Antibody Fv mutations against a cyanobacterial mitomycin resistance protein

This site on the mitomycin resistance protein from Cyanophyceae asks an antibody to handle three kinds of chemistry at once. A polar loop offers hydrogen bonds, a neighbouring patch presents tryptophans and other nonpolar side chains, and a helical stretch carries arginines and lysines. All structures and binding effects here are computed, and none comes from an experiment.

Target sequence: MQKPLNEVKKLEDLPNIGKAISADLRSIGIDSPNQLKLREPLDIFNELASVMWHRHDPCLLDSLISAKRFLNGEAAQPWWHYTDERRILLKSYAKEKRNIEI

Starting Fv: VH: EVQLQQPGPVLVKPGPSVKISCKASGFTFTSYSMHWVKQSHGKSLEWIGLVSPGLNLTYYNQQFKGKATLTVDTSSSTAYMDLNSLTSEDSAVYYCTRVDLIDDLLDVWGTGTTVTVSS VL: QIVLTQSPALMAASPGEKVTITCSVSSSVETDSLHWYQQKSETSPKPWIYGASNLVSGVPVRFSGSGSGTSYSLTISSMEAEDAATYYCQQGSRGPTTFGGGTKLEIK

Backbone model:
């Protein structure tokens, strides 16, 4: 059962954030829900990809979006609820990067 | 070389279960999600579900909930699909596949396992 | 769920002919989520065209893809014998991913 927002104290209390994702977040200096709330999911995802160089699992970004939206007051949803949002976000970012490098 | 190796054809009886392996090589297993697809003879491809080995996440197509169970063994870089309560409707070729991050493309496909359910 | 309908289900073409295969989608999808796969007899499908119009690395330039919304196509400008295969379209807008029924393309 998901804890209500006012009872969230650690990363693992967030929806869709388990041991693997919380360890990833701590490896880049995100140790608390408040620190996570201050960051954009795509920026976190890209920083993790740089540190972990093989991180290509899109489900990670779904989970980060879920956690951020919950921290902003939205109801908890399963991570796959955010898959369409993640697809749009990644494709928009990839297009912008490609245009800059041309 | 990126590969997803699956066993060859299996012949099974109706009723029990079968477990199909998918051995990954040439890439970091825990960095990708693994998907499973069913291809019935003369029919379109059907998506079964996914497992994320690195994140310990699973998600199933509603049609396959209760029929398929997806698991992984990260120490051997192997994904597994268990099909239970076998009937002739389960006779098909089953593929494991890897998804490409930006395009949601099934970019690497396993060798395929033909399951034949007959008495 | 999103249903993809491919047309024709079966066709044949002579070497050098232009081939067009269509994929009709039951609801509008983002172009970036529409992909094509090539499958030859007794082999696994291969990614072929992604995001409606982008060729996978190694795909011959005689192949092209186009479309938007609910209507997509794969075109071969000049048929070659090696192009004989079954082609599937796929949408990945949301899970579950769905596929078209396939178009079997034969060489005359």
């Amino acid at each position: 059962m998901q804890k209500p927002l006012n009872e969230v104290k650690k990363l693992e209390d967030l929806p869709n954030i388990g041991k693997a994702i919380s360890a990833d977040l701590r490896s880049i200096g995100i140790d608390s829900p408040n620190q996570l709330k201050l960051r954009e999911p795509l920026d976190i995802f890209n920083e993790l990809a740089s540190v972990m160089w093989h991180r290509h699992d899109p489900c990670l970004l779904d989970s980060l979006i879920s956690a951020k939206r919950f921290l902003n007051g939205e109801a908890a949803q399963p991570w796959w609820h955010y898959t369409d949002e993640r697809r749009i976000l990644l494709k928009s970012y990839a297009k912008e990067k490609r245009n800059i490098e041309i | 070389e990126v590969q997803l190796q699956q066993p060859g054809p299996v012949l099974v009886k109706p009723g029990p279960s079968v477990k199909i392996s998918c051995k990954a090589s040439g890439f970091t297993f825990t960095s990708y999600s693994m998907h499973w697809v069913k291809q019935s003879h003369g029919k379109s491809l059907e998506w079964i579900g996914l497992v994320s080995p690195g994140l310990n996440l699973t998600y199933y197509n509603q049609q396959f909930k209760g029929k398929a169970t997806l698991t992984v063994d990260t120490s051997s870089s192997t994904a597994y699909m268990d099909l239970n309560s076998l009937t002739s409707e389960d006779s098909a070729v089953y593929y494991c596949t890897r998804v490409d991050l930006i395009d949601d493309l099934l970019d690497v496909w396993g060798t395929g396992t033909t399951v034949t359910v007959s008495s | 769920q999103i249903v993809l309908t491919q047309s024709p289900a079966l066709m044949a073409a002579s070497p050098g002919e232009k081939v067009t295969i269509t994929c009709s989608v039951s609801s509008s999808v983002e172009t970036d989520s529409l992909h094509w796969y090539q499958q030859k007899s007794e082999t696994s499908p291969k990614p072929w065209i992604y995001g409606a119009s982008n060729l996978v690395s190694g795909v011959p330039v005689r192949f092209s893809g186009s479309g938007s919304g609910t209507s997509y196509s794969l075109t071969i400008s000049s048929m070659e014998a090696e192009d004989a295969a079954t082609y599937y379209c796929q949408q990945g807008s949301r899970g579950p991913t769905t596929f078209g029924g396939g178009t079997k393309l034969e060489i005359k």

Numbering is sequential along each chain and follows no antibody scheme. Binder residues are marked VH or VL, and residues without a chain label belong to the target.

In the starting model, CDR-H1 lies along the loop from His54 to Asp57, and CDR-H2 covers Cys59, Trp79 and Trp80. CDR-H3 and VL meet the stretch from Arg86 to Lys95. Each mutant is made from, and compared with, the working design, meaning the best design so far.

1. VH I102L + VL G92S is predicted to weaken binding. In the working design, VH Ile102 in CDR-H3 rests against Ala94, and VL Gly92 in CDR-L3 makes a backbone hydrogen bond to Arg87. The mutant cannot be placed reliably on the target, so its contacts are unknown. Either the altered branching or the loss of glycine's backbone freedom could be responsible.

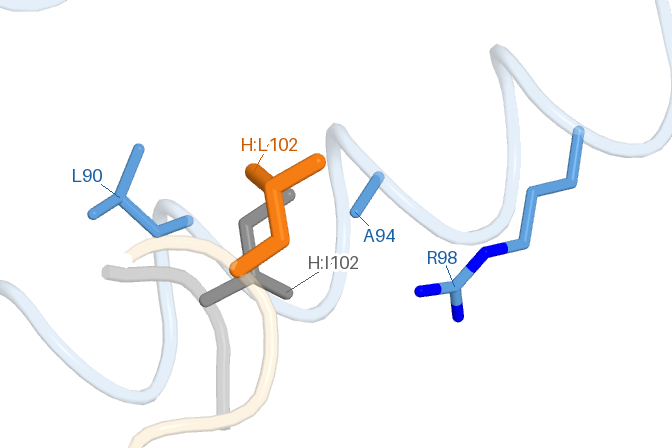
VH I102L near Leu90, Ala94 and Arg98, with the old side chain gray, the new one orange and target residues blue. In every panel, a dashed line is a polar contact in that particular model; the discussion ignores those that don't recur across predictions.

2. With VH S33Y + VH Y59I, predicted affinity decreases sharply. VH Ser33 in CDR-H1 only grazes Asp57, Pro58 and Cys59, while VH Tyr59 in CDR-H2 lies against Trp79 and Trp80. No dependable binding geometry emerges. A tyrosine may be too large for the space at VH 33, and isoleucine may cover the tryptophans poorly, but the two effects cannot be separated.

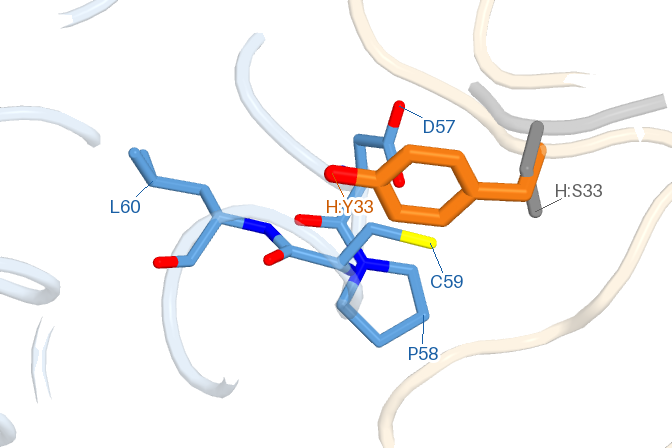
VH S33Y, laid onto the earlier design's pose, beside Asp57, Pro58, Cys59 and Leu60.

3. VL S93N leaves predicted affinity essentially unchanged. VL Ser93 in CDR-L3 has a backbone hydrogen bond to Arg87, whereas the asparagine only brushes Asp84 and Arg87. That bond appears to be dispensable, or its loss is offset in some way the contacts do not show. The working design keeps serine.

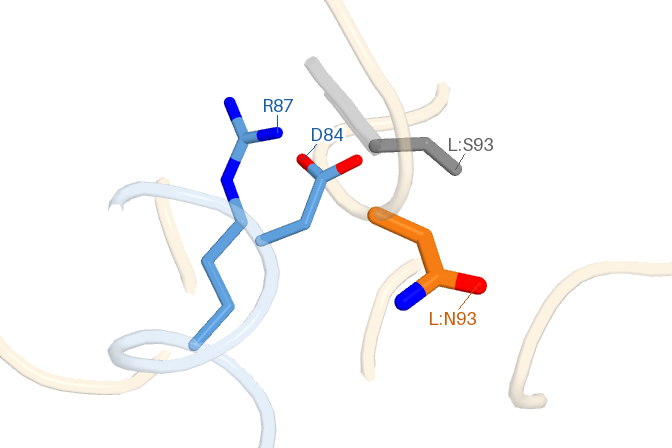
VL S93N beside Asp84 and Arg87.

4. VH S31G + VH D104I scores far below the working design. VH Ser31 in CDR-H1 contacts His54 and hydrogen bonds to the backbone of His54, His56 and Asp57. VH Asp104 in CDR-H3 forms salt bridges with Arg86 and Arg87. The mutant's placement is uncertain, but glycine has no hydroxyl and isoleucine no charge, so polar contacts are plausibly lost in both places.

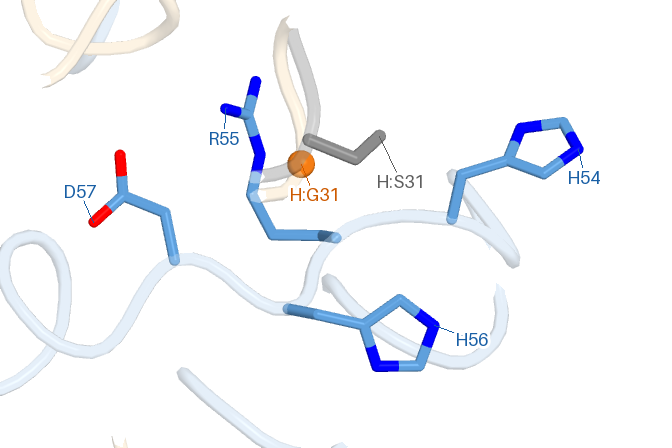
VH S31G, laid onto the earlier design's pose, along the loop from His54 to Asp57.

5. VH L50N + VH T58A + VH Y59M is predicted to weaken binding greatly. All three positions lie in CDR-H2. VH Leu50 contacts Cys59 and Trp79, VH Tyr59 covers both tryptophans, and VH Thr58 skims them. The model gives no trustworthy complex. A polar amide in place of leucine could suit this nonpolar patch badly, although no single mutation can be blamed.

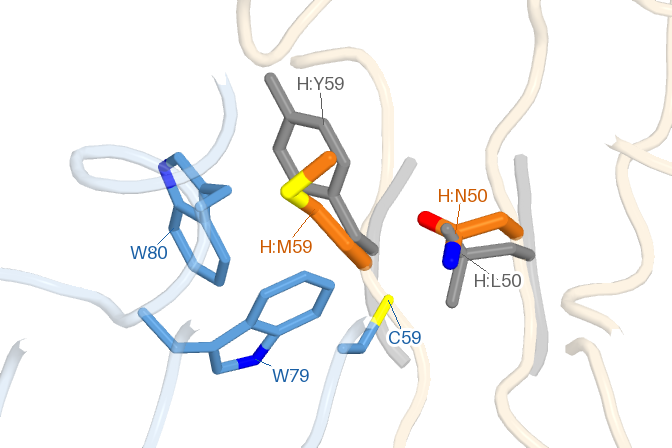
VH Y59M and VH L50N near Cys59, Trp79 and Trp80.

6. Predicted affinity decreases with VL R94Q. VL Arg94 in CDR-L3 makes only marginal contact with Asp84 and Arg87, and the glutamine mutant has no reliable placement. The contacts do not explain the loss. Arginine might contribute a longer-range attraction to Asp84 or help to shape its own loop.

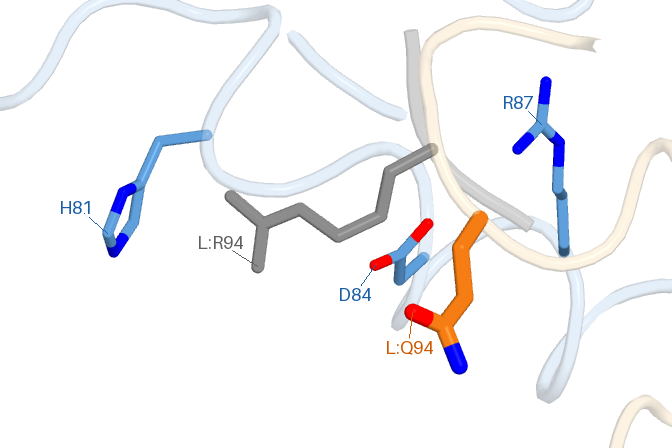
VL R94Q near His81, Asp84 and Arg87.

7. VH S52E brings a large decrease in predicted affinity. VH Ser52 in CDR-H2 hydrogen bonds to Asp57, and with glutamate there the model cannot settle on a binding geometry. The likely reason is that a small hydrogen-bond donor gives way to a longer, negatively charged side chain, which would crowd and repel the aspartate.

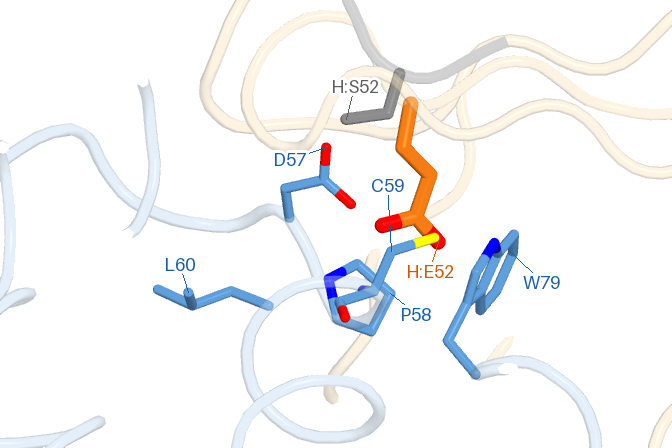
VH S52E, laid onto the earlier design's pose, near Asp57, Cys59 and Trp79.

8. VH S33H + VH L55I + VL S93W scores well below the working design, by a large margin. VH Leu55 in CDR-H2 nestles among Ile21, Asp57, Cys59 and Leu60, while the two serines sit by Pro58 and Arg87 respectively. The new contacts cannot be read with confidence. Rings replacing both serines may cause crowding, and isoleucine's earlier branch may fit less well than leucine's.

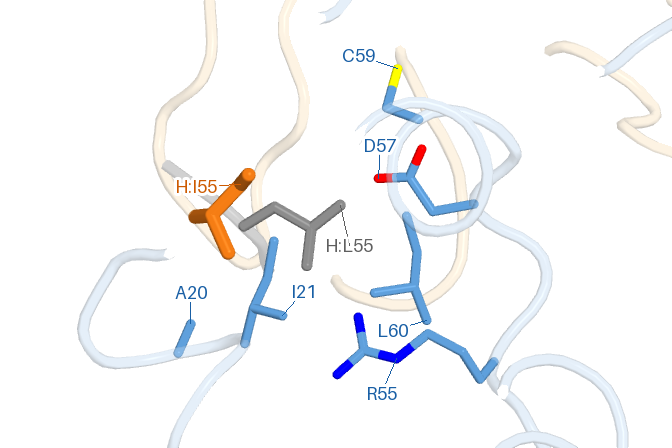
VH L55I, laid onto the earlier design's pose, among Ile21, Asp57, Cys59 and Leu60.

9. VH S31K + VH G54T is predicted to weaken binding severely. Lysine removes the VH Ser31 hydroxyl that bonds to the His54 backbone and brings a positive charge near Arg55. Threonine adds bulk at VH Gly54 in CDR-H2, which passes lightly by Ala20 and Arg55. Either could disturb the approach to the target loop, though the mutant's placement is too uncertain to tell.

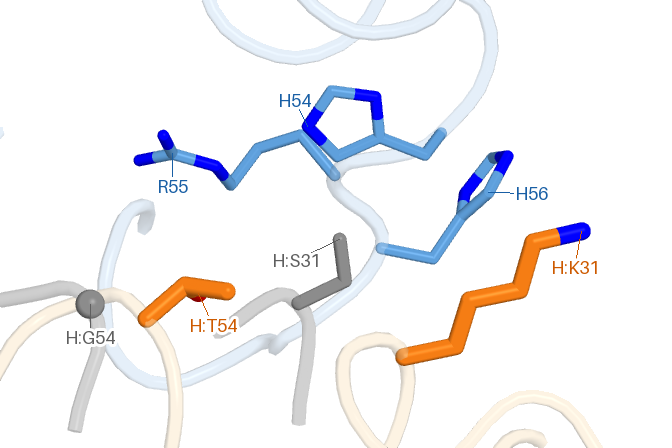
VH S31K and VH G54T near His54, Arg55 and His56.

10. For VH L55Q + VH L101Y + VL G92D, predicted affinity decreases. VH Leu101 in CDR-H3 sits against Phe45, His56, Pro58 and Leu90, a mostly nonpolar setting like that of VH Leu55. Both leucines gain polar groups, and the glycine that bonds to Arg87 gains a charged side chain. Any of these could be costly, and no reliable complex is available to distinguish them.

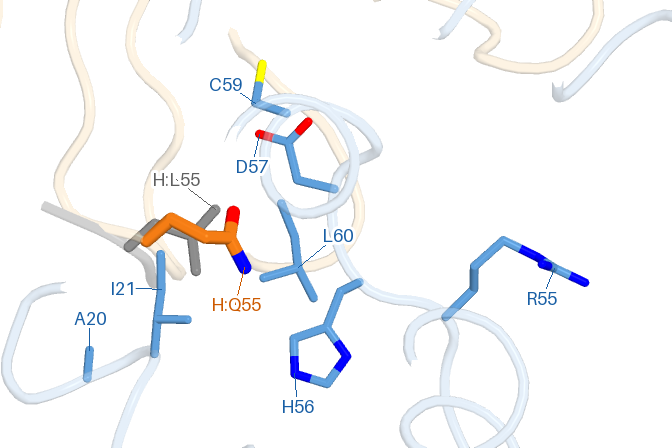
VH L55Q near Ile21, Asp57, Cys59 and Leu60.

11. With VH S33I + VH Y59M + VH L101W, predicted affinity increases. VH Ile33 presses against Asp57, Pro58 and Cys59, which serine only grazed. VH Met59 retains contact with both tryptophans. VH Trp101 keeps the leucine's partners and adds a hydrogen bond to His56. Meanwhile VH Leu50 loses Cys59, and VH Asp104 loses its Arg86 salt bridge and its packing against Arg87. Fuller packing probably outweighs these losses, though the credit belongs to the set. VH Y59M, also present in mutant 5, is evidently tolerated in this company. All three mutations enter the working design.

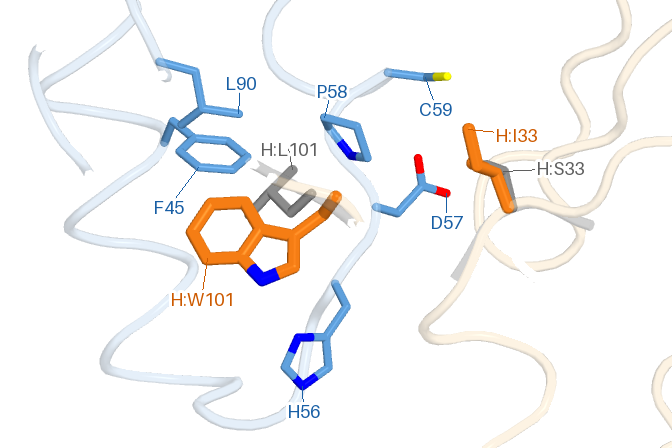
VH L101W and VH S33I near Phe45, His56, Asp57, Pro58, Cys59 and Leu90.

12. VH L57M is predicted to strengthen binding. VH Leu57 in CDR-H2 contacts Trp79, and methionine keeps that contact while also reaching Cys59. Its longer, flexible, unbranched side chain probably follows this nonpolar surface more closely. The gain belongs to this one mutation, which is carried forward.

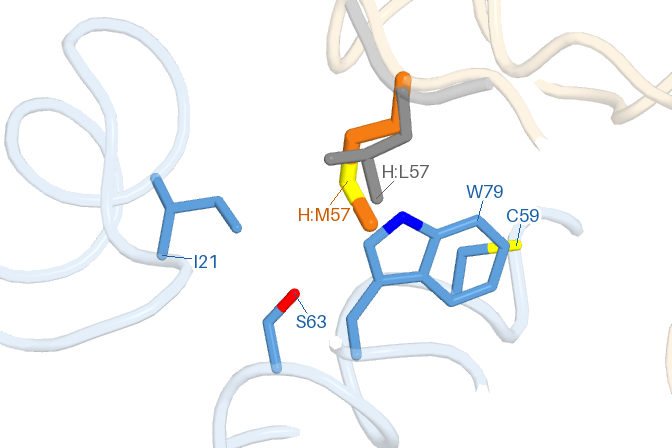
VH L57M near Ile21, Cys59, Ser63 and Trp79.

13. VH V99G + VH I102L scores above the working design. VH 99 in CDR-H3 has no steady target contact as either valine or glycine. VH Leu102 trades contact with Ala94 for packing against Leu90 and Lys91 and a backbone hydrogen bond to Arg86. The whole Fv also shifts. VH Thr30 takes over the backbone bond to Asp57 from VH Ser31, which now bonds to Arg55. VH Tyr32 leaves His56, and VH Leu55 leaves Asp57. Glycine may let CDR-H3 adopt a shape that suits the leucine, which would fit the different result for VH I102L in mutant 1, but neither mutation is tested alone. Both are kept.

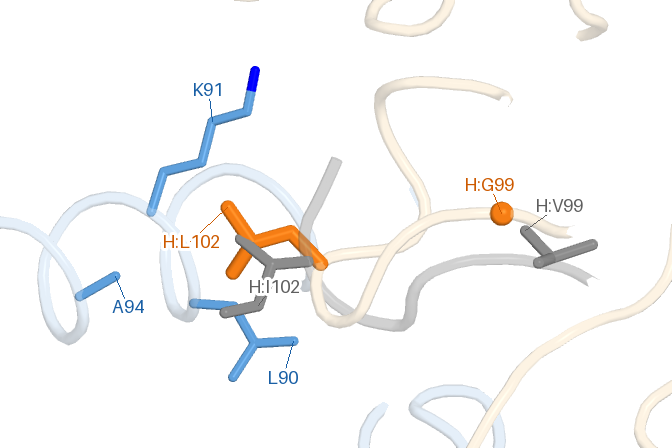
VH I102L and VH V99G, shown with Leu90, Lys91 and Ala94.

14. VL E30L makes no appreciable difference to predicted affinity. VL Glu30 in CDR-L1 has no steady target contact, and leucine just reaches Ile88 and Lys91. Nearby, VL Asp32 loses its salt bridge with Lys91. The small gain and the loss may cancel, or both may matter little. The working design retains glutamate.

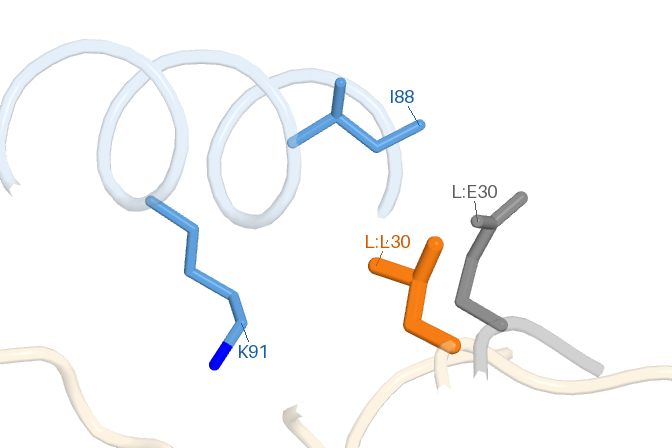
VL E30L near Ile88 and Lys91.

15. Predicted affinity decreases steeply with VH S31D + VH I33S + VL A52T. VH Asp31 gives up the serine's bonds to Arg55 and instead engages His54 and the Asp57 backbone. VH Ser33 makes a backbone hydrogen bond to Asp57 but lacks the isoleucine's packing. VL 52 in CDR-L2 has no steady target contact before or after. Three other contacts disappear: VH Thr30 with Asp57, VH Leu55 with His56, and VH Asp104 packing against Lys91. The new hydrogen bonds apparently cannot repay these losses, which points to the CDR-H1 mutations without isolating either. The mutant is not kept.

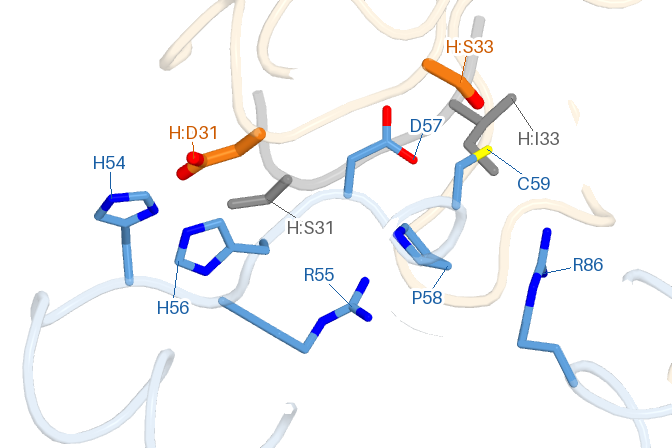
VH S31D and VH I33S beside the stretch from His54 to Cys59.

The best design overall is mutant 13, which carries VH S33I + L57M + Y59M + V99G + L101W + I102L and an unchanged VL. Its predicted affinity is far above that of the start, and its interface is modelled with confidence.

Final Fv: VH: EVQLQQPGPVLVKPGPSVKISCKASGFTFTSYIMHWVKQSHGKSLEWIGLVSPGLNMTMYNQQFKGKATLTVDTSSSTAYMDLNSLTSEDSAVYYCTRGDWLDDLLDVWGTGTTVTVSS VL: QIVLTQSPALMAASPGEKVTITCSVSSSVETDSLHWYQQKSETSPKPWIYGASNLVSGVPVRFSGSGSGTSYSLTISSMEAEDAATYYCQQGSRGPTTFGGGTKLEIK

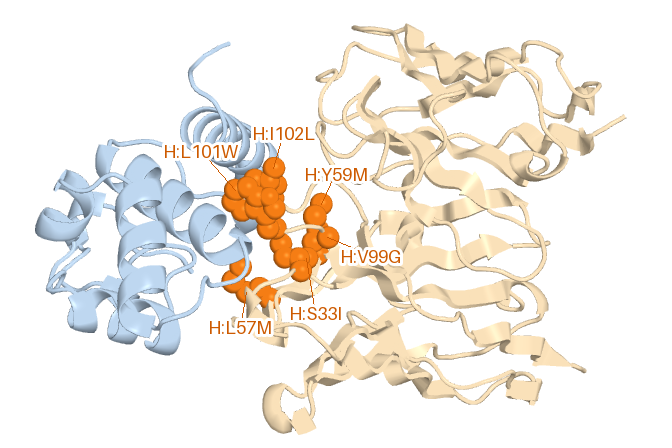
The final complex, with the target pale blue, the binder pale orange and side chains that differ from the start as orange spheres.

Along the target loop, the predictions favor small hydrogen-bonding residues: VH Ser31 against Arg55 and VH Ser52 against Asp57, supported by the backbones of VH Thr30 and VH Gly54. Around Pro58, Cys59 and the two tryptophans, they favor nonpolar residues that are aliphatic or sulfur-containing: VH Ile33, Leu50, Leu55, Met57 and Met59.

In CDR-H3 they favor VH Trp101 and Leu102 together with VH Gly99. In the final model, the tryptophan lies against Arg55 and Ala94, and the leucine against Leu90 and Lys91. Acidic side chains meet the basic helix, with VH Asp103 pairing with Arg86 and Arg87, and VH Asp104 and VL Asp32 with Lys91. VL Arg94 is preferred to glutamine despite its slight contact, while VL 30 and VL 93 each tolerate the one substitution tested alone.

The clearest thing to avoid is glutamate at VH 52, next to Asp57. On evidence from combined mutations only, the predictions also disfavor rings at VH 33, polar replacements for VH Leu50 or Leu55, and giving up VH Ser31, VH Asp104 or VL Gly92.